Nanobody designs against a DUF1829 domain-containing protein

The target is a DUF1829 domain-containing protein from Negativicutes.

Target sequence: MENHVDNYLAWLKENMTQTKLENGLIEVTTPFLDRNNDYTQIYFKKETDSTYIVTDLGYTVTELILSGVDLTTNRRKMIFNQILCRLGIQYDEREKALFIKCDKSKLPVAQHILMQGMLDVNDMFYLANRTVKSLFYDDVCKFFDENDIFYSKDINIVGKSGLNHSFDFLLQRNKKNPERLIRLLNVPNRSNTERLLFAWQDVSAARNFATDTSKFIIIINDNKNVSETLLESIDNYAACPIKWSDRNDYLEKLG

Starting nanobody, numbered sequentially along the chain: QVQLVESGGGLVQAGGSLRLSCAASGSTGLILSQGWYRQAPGKQRELVATIFVRGKILYADSVKGRFTISRDNAKNTVYLQMNSLKPEDTAVYYCRHYVSSTLSFESYWGQGTQVTVSS

Predicted complex (target, then binder):
Amino acid sequence: MENHVDNYLAWLKENMTQTKLENGLIEVTTPFLDRNNDYTQIYFKKETDSTYIVTDLGYTVTELILSGVDLTTNRRKMIFNQILCRLGIQYDEREKALFIKCDKSKLPVAQHILMQGMLDVNDMFYLANRTVKSLFYDDVCKFFDENDIFYSKDINIVGKSGLNHSFDFLLQRNKKNPERLIRLLNVPNRSNTERLLFAWQDVSAARNFATDTSKFIIIINDNKNVSETLLESIDNYAACPIKWSDRNDYLEKLG
Amino acid sequence: QVQLVESGGGLVQAGGSLRLSCAASGSTGLILSQGWYRQAPGKQRELVATIFVRGKILYADSVKGRFTISRDNAKNTVYLQMNSLKPEDTAVYYCRHYVSSTLSFESYWGQGTQVTVSS
């Protein structure tokens, strides 16, 4: 009879390694992958005769922050703290280290719990990014609906390069306005802006043969200040920047 | 008991290069990670690059492709090669070592070195 527990435990043992480092530090490499396909590593150190520390040495939170997740916002800070509180994981803010202190008899459970916490914190990358995009996108949809602006979502157009480009909305041509392609700029920085402008340049080059040309609109989340240089670059590429805060001034263009 | 001394800062024109060094004196124990942080006037200190005990390197997005962190374990020294410098890189740069001694984990910081990038 096949024993799924025994088979899994044998696989874990074969795919986990232990390395003794200096000063009594022990490194365990696990077969569990983070979102970057890197193996997770957990460290053990005897703190006193009766206590041990199990830690990631700050890797998990450091990697998340450097990937662009701001853990200081109220929502993300709350989610982070809920993960740690639910699992009983401690956090050293100075070193950004996740850790558990326990006696020797609890080490296997502490190792398991810390691994769960490291993966949960790592995955906040997806939750935080999805949440921010969804809110602004939904706000724009609500604004269009409230003002009787009819739109199609998630439009794909092949550019002159042969690349497929996605646009958030299309507003149909009418007597007052041409067809309008819309991209949302939720995080207005140079890199995101350049990607949107290339997409427009590539699409507009492919459409040069049509007698009925489309306009390109970028709706910018200006919850924080947006640099004048960024707005000027959009204008220089023959795109229409609309700050979200000014949206009501543009109802005729969006009609 | 461990002292960190940064060097290699200075004034440079945009597009130029600098190499920062951070040398540790005293008994450091096992180095768990080494990093470079920076603090511009009126801003909070931010991580620029870090290298972990098994060699994994992480960079802030703002410096990826321009900055390279490295280390010389024989000299207990960590380096930051900064290429294609921009005025936005102007800051005081701080070195950090995170170490394991026999009894504890400890963090050490340097005094900082000024980097100024003129346009």
């Amino acid at each position: 009879m096949e024993n799924h527990v025994d088979n899994y435990l044998a696989w874990l043992k074969e795919n986990m390694t232990q390395t003794k480092l200096e000063n009594g530090l022990i490194e365990v490499t696990t077969p569990f992958l983070d979102r970057n396909n890197d193996y997770t590593q957990i460290y053990f150190k005897k703190e006193t005769d009766s206590t041990y520390i199990v830690t990631d040495l700050g890797y998990t939170v450091t990697e998340l922050i450097l990937s662009g997740v701001d853990l200081t916002t109220n929502r993300r800070k709350m989610i982070f703290n809920q993960i740690l509180c639910r699992l009983g994981i401690q956090y050293d803010e100075r070193e950004k280290a996740l850790f558990i202190k326990c006696d020797k008899s609890k080490l296997p459970v502490a190792q398991h719990i810390l691994m769960q916490g490291m993966l949960d914190v790592n995955d906040m990358f997806y939750l935080a990014n999805r949440t921010v995009k969804s809110l602004f996108y939904d706000d724009v949809c609500k604004f269009f609906d409230e003002n009787d602006i009819f739109y199609s979502k998630d439009i794909n157009i092949v550019g002159k390069s042969g690349l497929n480009h996605s646009f958030d909305f299309l507003l149909q041509r009418n007597k007052k306005n041409p067809e309008r392609l819309i991209r949302l700029l939720n995080v207005p920085n140079r890199s995101n802006t350049e990607r949107l402008l290339f997409a427009w340049q590539d699409v507009s080059a492919a459409r040069n043969f049509a007698t009925d040309t489309s306009k390109f609109i970028i709706i910018i989340n200006d919850n924080k200040n947006v640099s004048e240089t960024l707005l000027e670059s959009i204008d220089n590429y023959a795109a229409c920047p609309i700050k979200w805060s000014d949206r009501n001034d543009y109802l005729e263009k969006l009609g | 008991q461990v002292q960190l001394v940064e060097s290699g800062g200075g004034l440079v024109q945009a597009g130029g290069s600098l190499r920062l060094s951070c040398a540790a004196s005293g008994s450091t124990g096992l180095i768990l990670s080494q990093g470079w942080y920076r603090q511009a006037p009126g801003k909070q200190r931010e991580l620029v690059a870090t290298i972990f005990v098994r060699g994994k390197i992480l960079y802030a997005d703002s410096v990826k492709g321009r900055f390279t962190i490295s280390r010389d374990n024989a000299k207990n020294t960590v380096y930051l090669q900064m290429n294609s410098l921009k005025p936005e890189d102007t800051a005081v740069y701080y070195c950090r070592h995170y170490v394991s001694s026999t009894l504890s984990f400890e963090s050490y910081w340097g005094q900082g070195t000024q980097v100024t990038v003129s346009s």

All structures and binding effects described here were computed, not measured.

The first mutant, F105Y in CDR3, was predicted to destabilize the complex severely. Phe105 had rested against the target's Leu25, Lys45, Ile53, Thr55 and Leu57, whereas the mutant could not be placed reliably. This largely nonpolar patch may have offered no room or partner for the added hydroxyl.

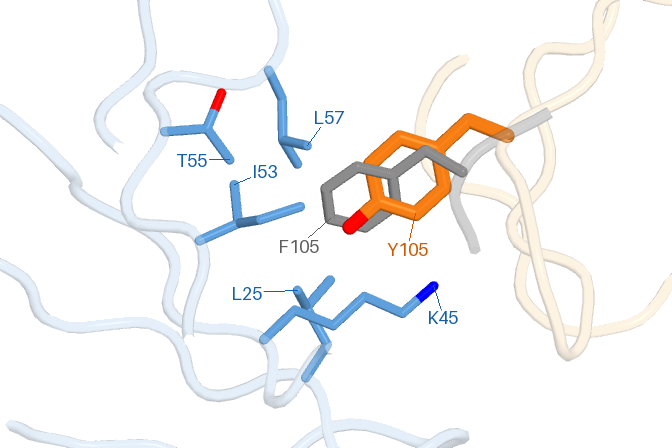
F105Y beside target Leu25, Lys45, Ile53, Thr55 and Leu57, with the old side chain gray, the new one orange and the target's residues blue. These views use one predicted model apiece and draw its polar contacts as dashes; only those that persist from model to model count as bonds in the text.

With L58P and Y98A together, predicted binding was much weaker. In CDR2, Leu58 had lain against target Tyr59, Thr62, Glu63 and Leu66, while Tyr98 in CDR3 had covered target Leu57 and Glu95. No dependable binding mode emerged. Lost packing at either site, or backbone strain from proline, could have been responsible.

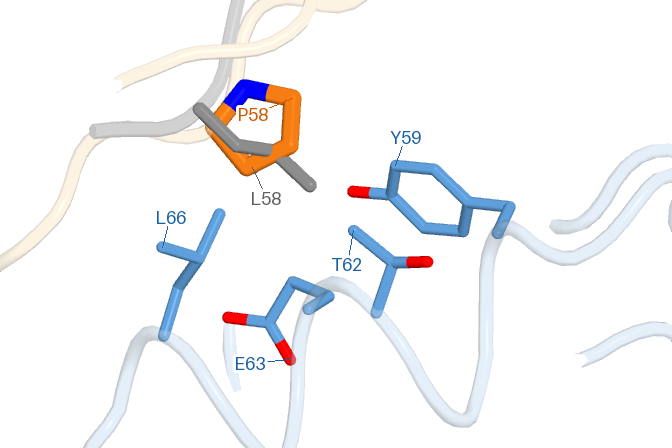
L58P with target Tyr59, Thr62, Glu63 and Leu66.

The CDR3 changes S104R and S107T left predicted binding essentially unchanged. Arg104, like the serine, only grazed target Lys45. Thr107 preserved the hydrogen bond to target Glu95 and added some packing against it, without evident benefit. The parent was retained.

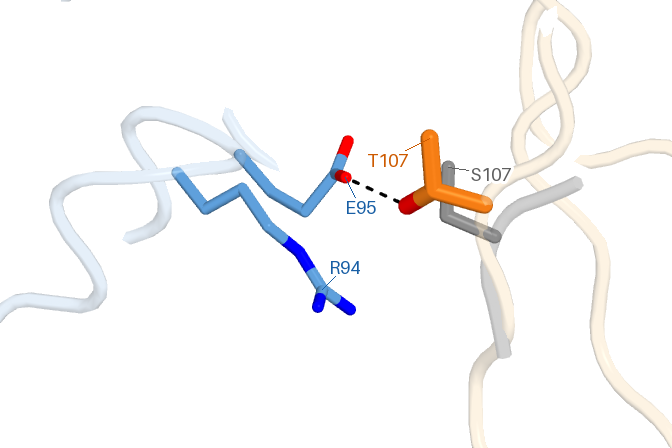
S107T with target Arg94 and Glu95.

A mutant combining Y98V and S101T in CDR3 underperformed badly in silico. Val98 still touched target Glu95 but no longer reached Leu57. Thr101 maintained the backbone hydrogen bond to target Lys45, although neighboring Thr102 lost its own. Removing the aromatic ring was a plausible cause, but the changes were not separated.

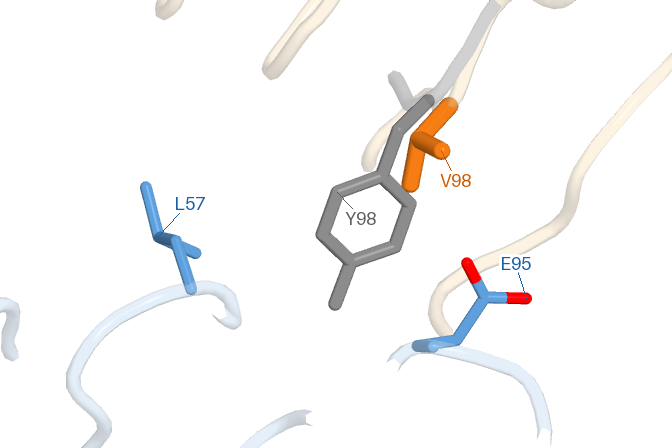
Y98V with target Leu57 and Glu95.

Pairing L58S with S104R was predicted to weaken binding greatly. Ser58 traded leucine's broad contact with the target's helical face for a hydrogen bond to Glu63. New contacts from binder Leu47 to target Thr62 and binder Lys56 to target Tyr59 did not compensate. Since Arg104 remained peripheral and had been tolerated earlier, losing the leucine was the likelier cause.

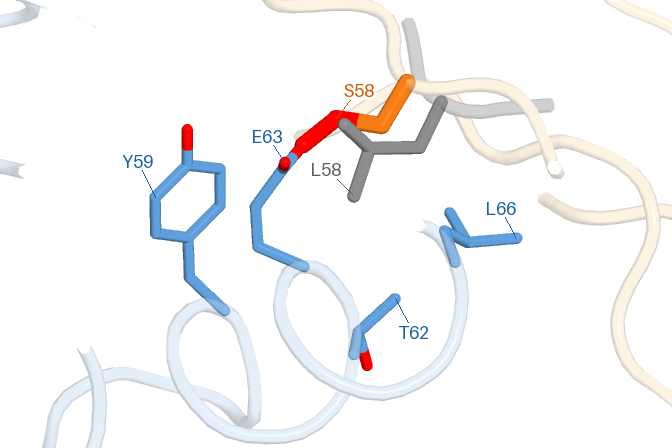
L58S with target Tyr59, Thr62, Glu63 and Leu66.

S100V, in CDR3, was predicted to stabilize the complex and became the parent. Valine kept the backbone hydrogen bond to target Asn23 and replaced serine's hydrogen bond to Lys45 with packing, while binder Thr102 settled against Asn23. Lysine's long hydrocarbon stem may have suited a nonpolar neighbor better than its exposed charge suited a hydroxyl.

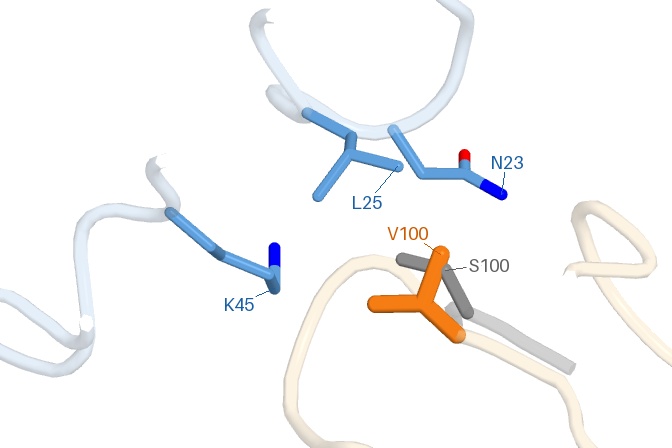
S100V with target Asn23, Leu25 and Lys45.

Predicted binding was far weaker with F105H and S107T. The parent's Phe105 had packed against target Leu25, Lys45 and Ile53, and Ser107 had hydrogen-bonded to Glu95, but the mutant's position was uncertain. Thr107 had been tolerated before, which pointed to histidine. Like tyrosine, it brought polarity to a site that apparently preferred a hydrocarbon ring.

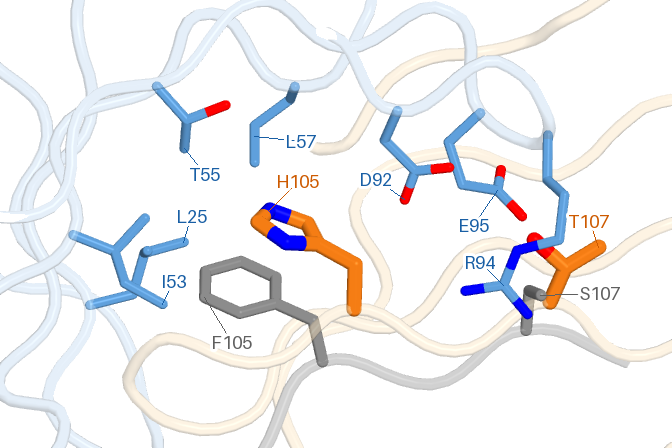
F105H and S107T overlaid on the parent's pose, with target Leu25, Ile53, Thr55, Leu57 and Glu95 among the residues drawn.

R54Y in CDR2 with T102S in CDR3 was predicted to destabilize the complex sharply. Tyrosine could not reproduce Arg54's salt bridge to target Glu27, and serine lacked a methyl group where Thr102 had met target Asn23. Either loss could have mattered, and no trustworthy structure was obtained to distinguish them.

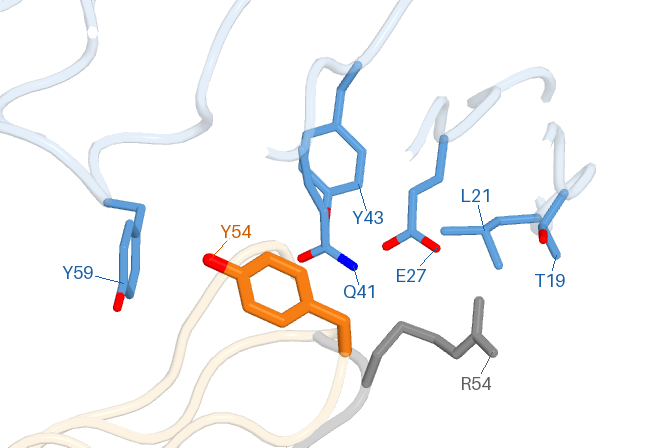
R54Y overlaid on the parent's pose, with target Thr19, Leu21, Glu27, Gln41, Tyr43 and Tyr59.

The mutant carrying F52N and S101K fell far short of the parent in silico. Phe52 in CDR2 had covered target Gly58, Tyr59 and Thr62, while Ser101 had only brushed Asn23 and Lys45. The mutant found no convincing placement. Asparagine may have been too small and polar, and the new lysine may have repelled target Lys45.

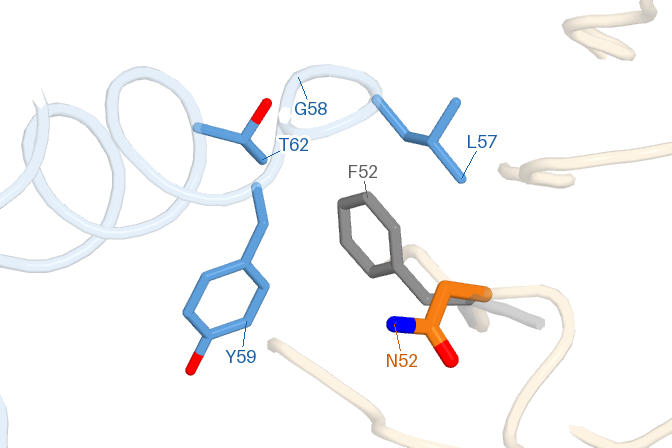
F52N overlaid on the parent's pose, with target Leu57, Gly58, Tyr59 and Thr62.

On its own, V53R in CDR2 was predicted to weaken binding substantially. The residue left target Tyr43 to lie against Leu21 and form a salt bridge with Glu27, and binder Arg54 gained contact with Gln41. However, binder Leu30, Phe52 and Thr102 lost contact with target Leu25, Gly58 and Asn23, respectively. In this setting, the salt bridge apparently did not repay the disturbed packing.

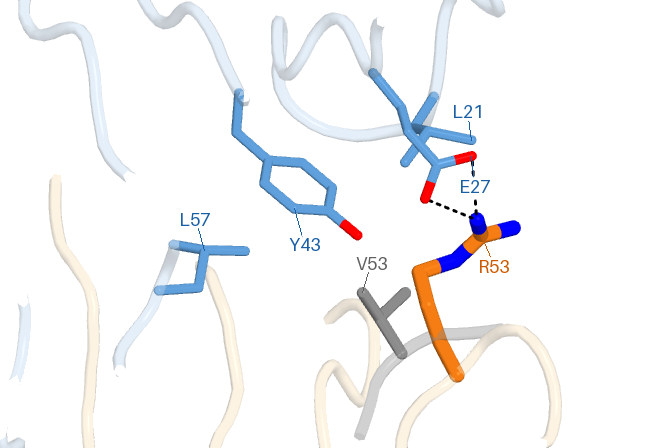
V53R with target Leu21, Glu27, Tyr43 and Leu57.

Combining Y59F in CDR2 with R96G in CDR3 gave much weaker predicted binding. The binder's Tyr59 had scarcely met target Leu66, whereas Arg96 had formed a salt bridge with Glu95. The mutant's orientation was unresolved. Losing that charge pair and loosening the loop with glycine seemed the likelier explanation, though neither change was tested alone.

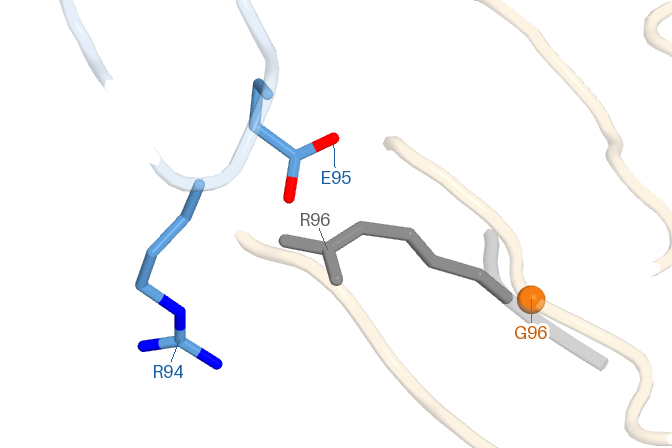
R96G with target Arg94 and Glu95.

F52W together with V53R outperformed the parent in silico, and both changes were carried forward. Trp52 retained contact with target Gly58, Tyr59 and Thr62 and extended to Leu57. Arg53 again met Leu21 and Glu27, and Arg54 reached Gln41. Binder Leu30 lost target Leu25, and binder Leu58 lost Tyr59 and Thr62. Because V53R alone had fared poorly, tryptophan made the difference in this background, perhaps by supplying enough packing to support the rearranged loop. F52W was not tried alone.

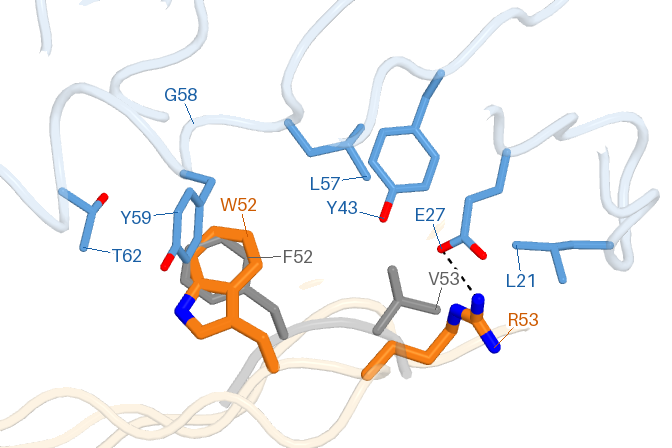
F52W and V53R with target Leu21, Glu27, Tyr43, Leu57, Gly58, Tyr59 and Thr62.

T50G, in CDR2, was predicted to destabilize the complex markedly. Thr50 had only skimmed target Thr62 and Leu66, and glycine made no lasting contact. Yet Trp52 lost target Leu57 and Gly58, and Thr102 lost its backbone hydrogen bond to Lys45. Binder Leu58 and Val100 gained packing on target Tyr59 and Asn23, without making up the deficit. The threonine probably helped hold the binding surface in shape.

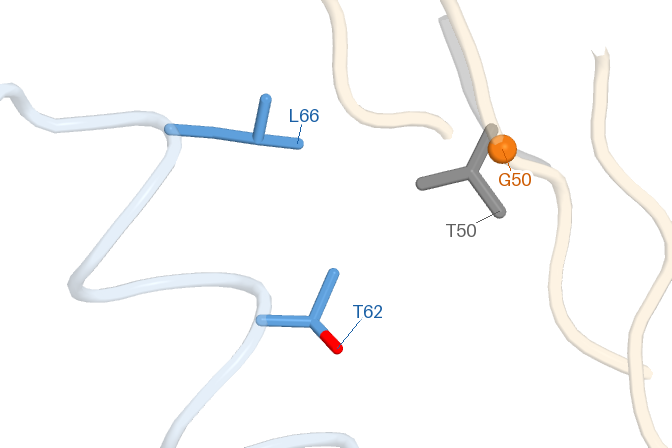
T50G with target Thr62 and Leu66.

S101T with T102P was predicted to strengthen binding, and both changes were kept. Both positions retained their backbone hydrogen bonds to target Lys45, Pro102 packed against Asn23, and binder Val100 gained contact with Leu25. Proline may have stiffened CDR3 in a suitable shape, but its contribution was not separated from that of Thr101, which had also appeared in a much poorer mutant alongside Y98V.

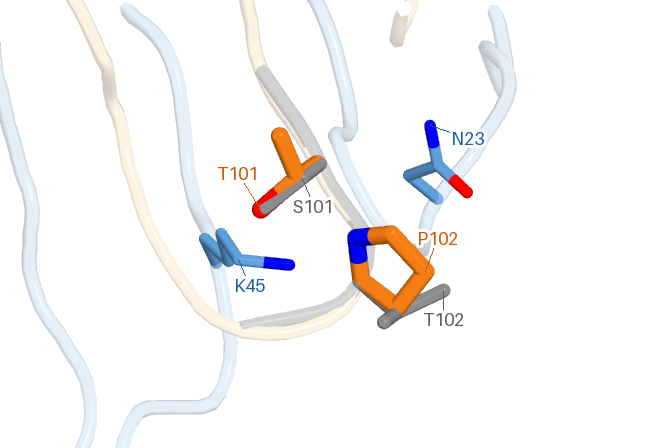
S101T and T102P with target Asn23 and Lys45.

The best design overall carried F52W, V53R, S100V, S101T and T102P. Its interface was modelled with confidence, and its predicted binding was far stronger than that of the starting nanobody.

Final sequence: QVQLVESGGGLVQAGGSLRLSCAASGSTGLILSQGWYRQAPGKQRELVATIWRRGKILYADSVKGRFTISRDNAKNTVYLQMNSLKPEDTAVYYCRHYVVTPLSFESYWGQGTQVTVSS

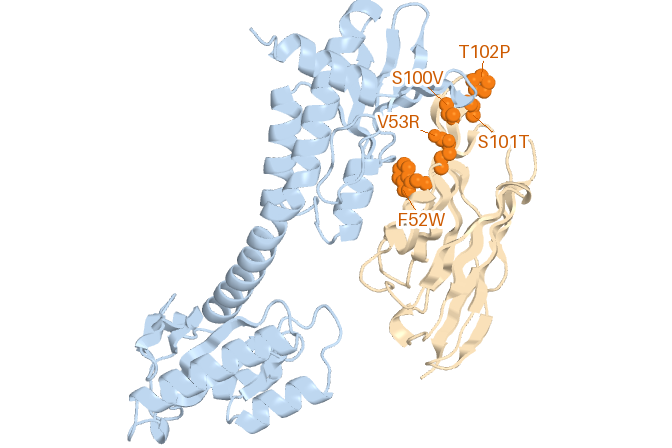
The final complex, with the target pale blue, the binder pale orange and the side chains that differ from the start as orange spheres.

The predictions favored a binder with substantial nonpolar packing: phenylalanine at 105 against target Leu25, Ile53, Thr55 and Leu57, tryptophan at 52 over target Leu57 to Thr62, and leucine at 58 against target Glu63 and Leu66. Tyr98 also appeared worth keeping, although it was only changed in pairs. In CDR3, the predictions favored valine at 100 and the Thr101–Pro102 pair, with backbone hydrogen bonds to target Asn23 and Lys45.

The favored designs also kept Arg54 and Arg96 opposite target Glu27 and Glu95, while Arg53 succeeded only alongside Trp52. Positions 104 and 107 tolerated arginine and threonine without gain. The changes to avoid, on these predictions, were polar rings at 105, small or polar replacements at 52, 58 and 98, removal of the salt-bridging arginines, and glycine at 50, where even a residue with little target contact mattered.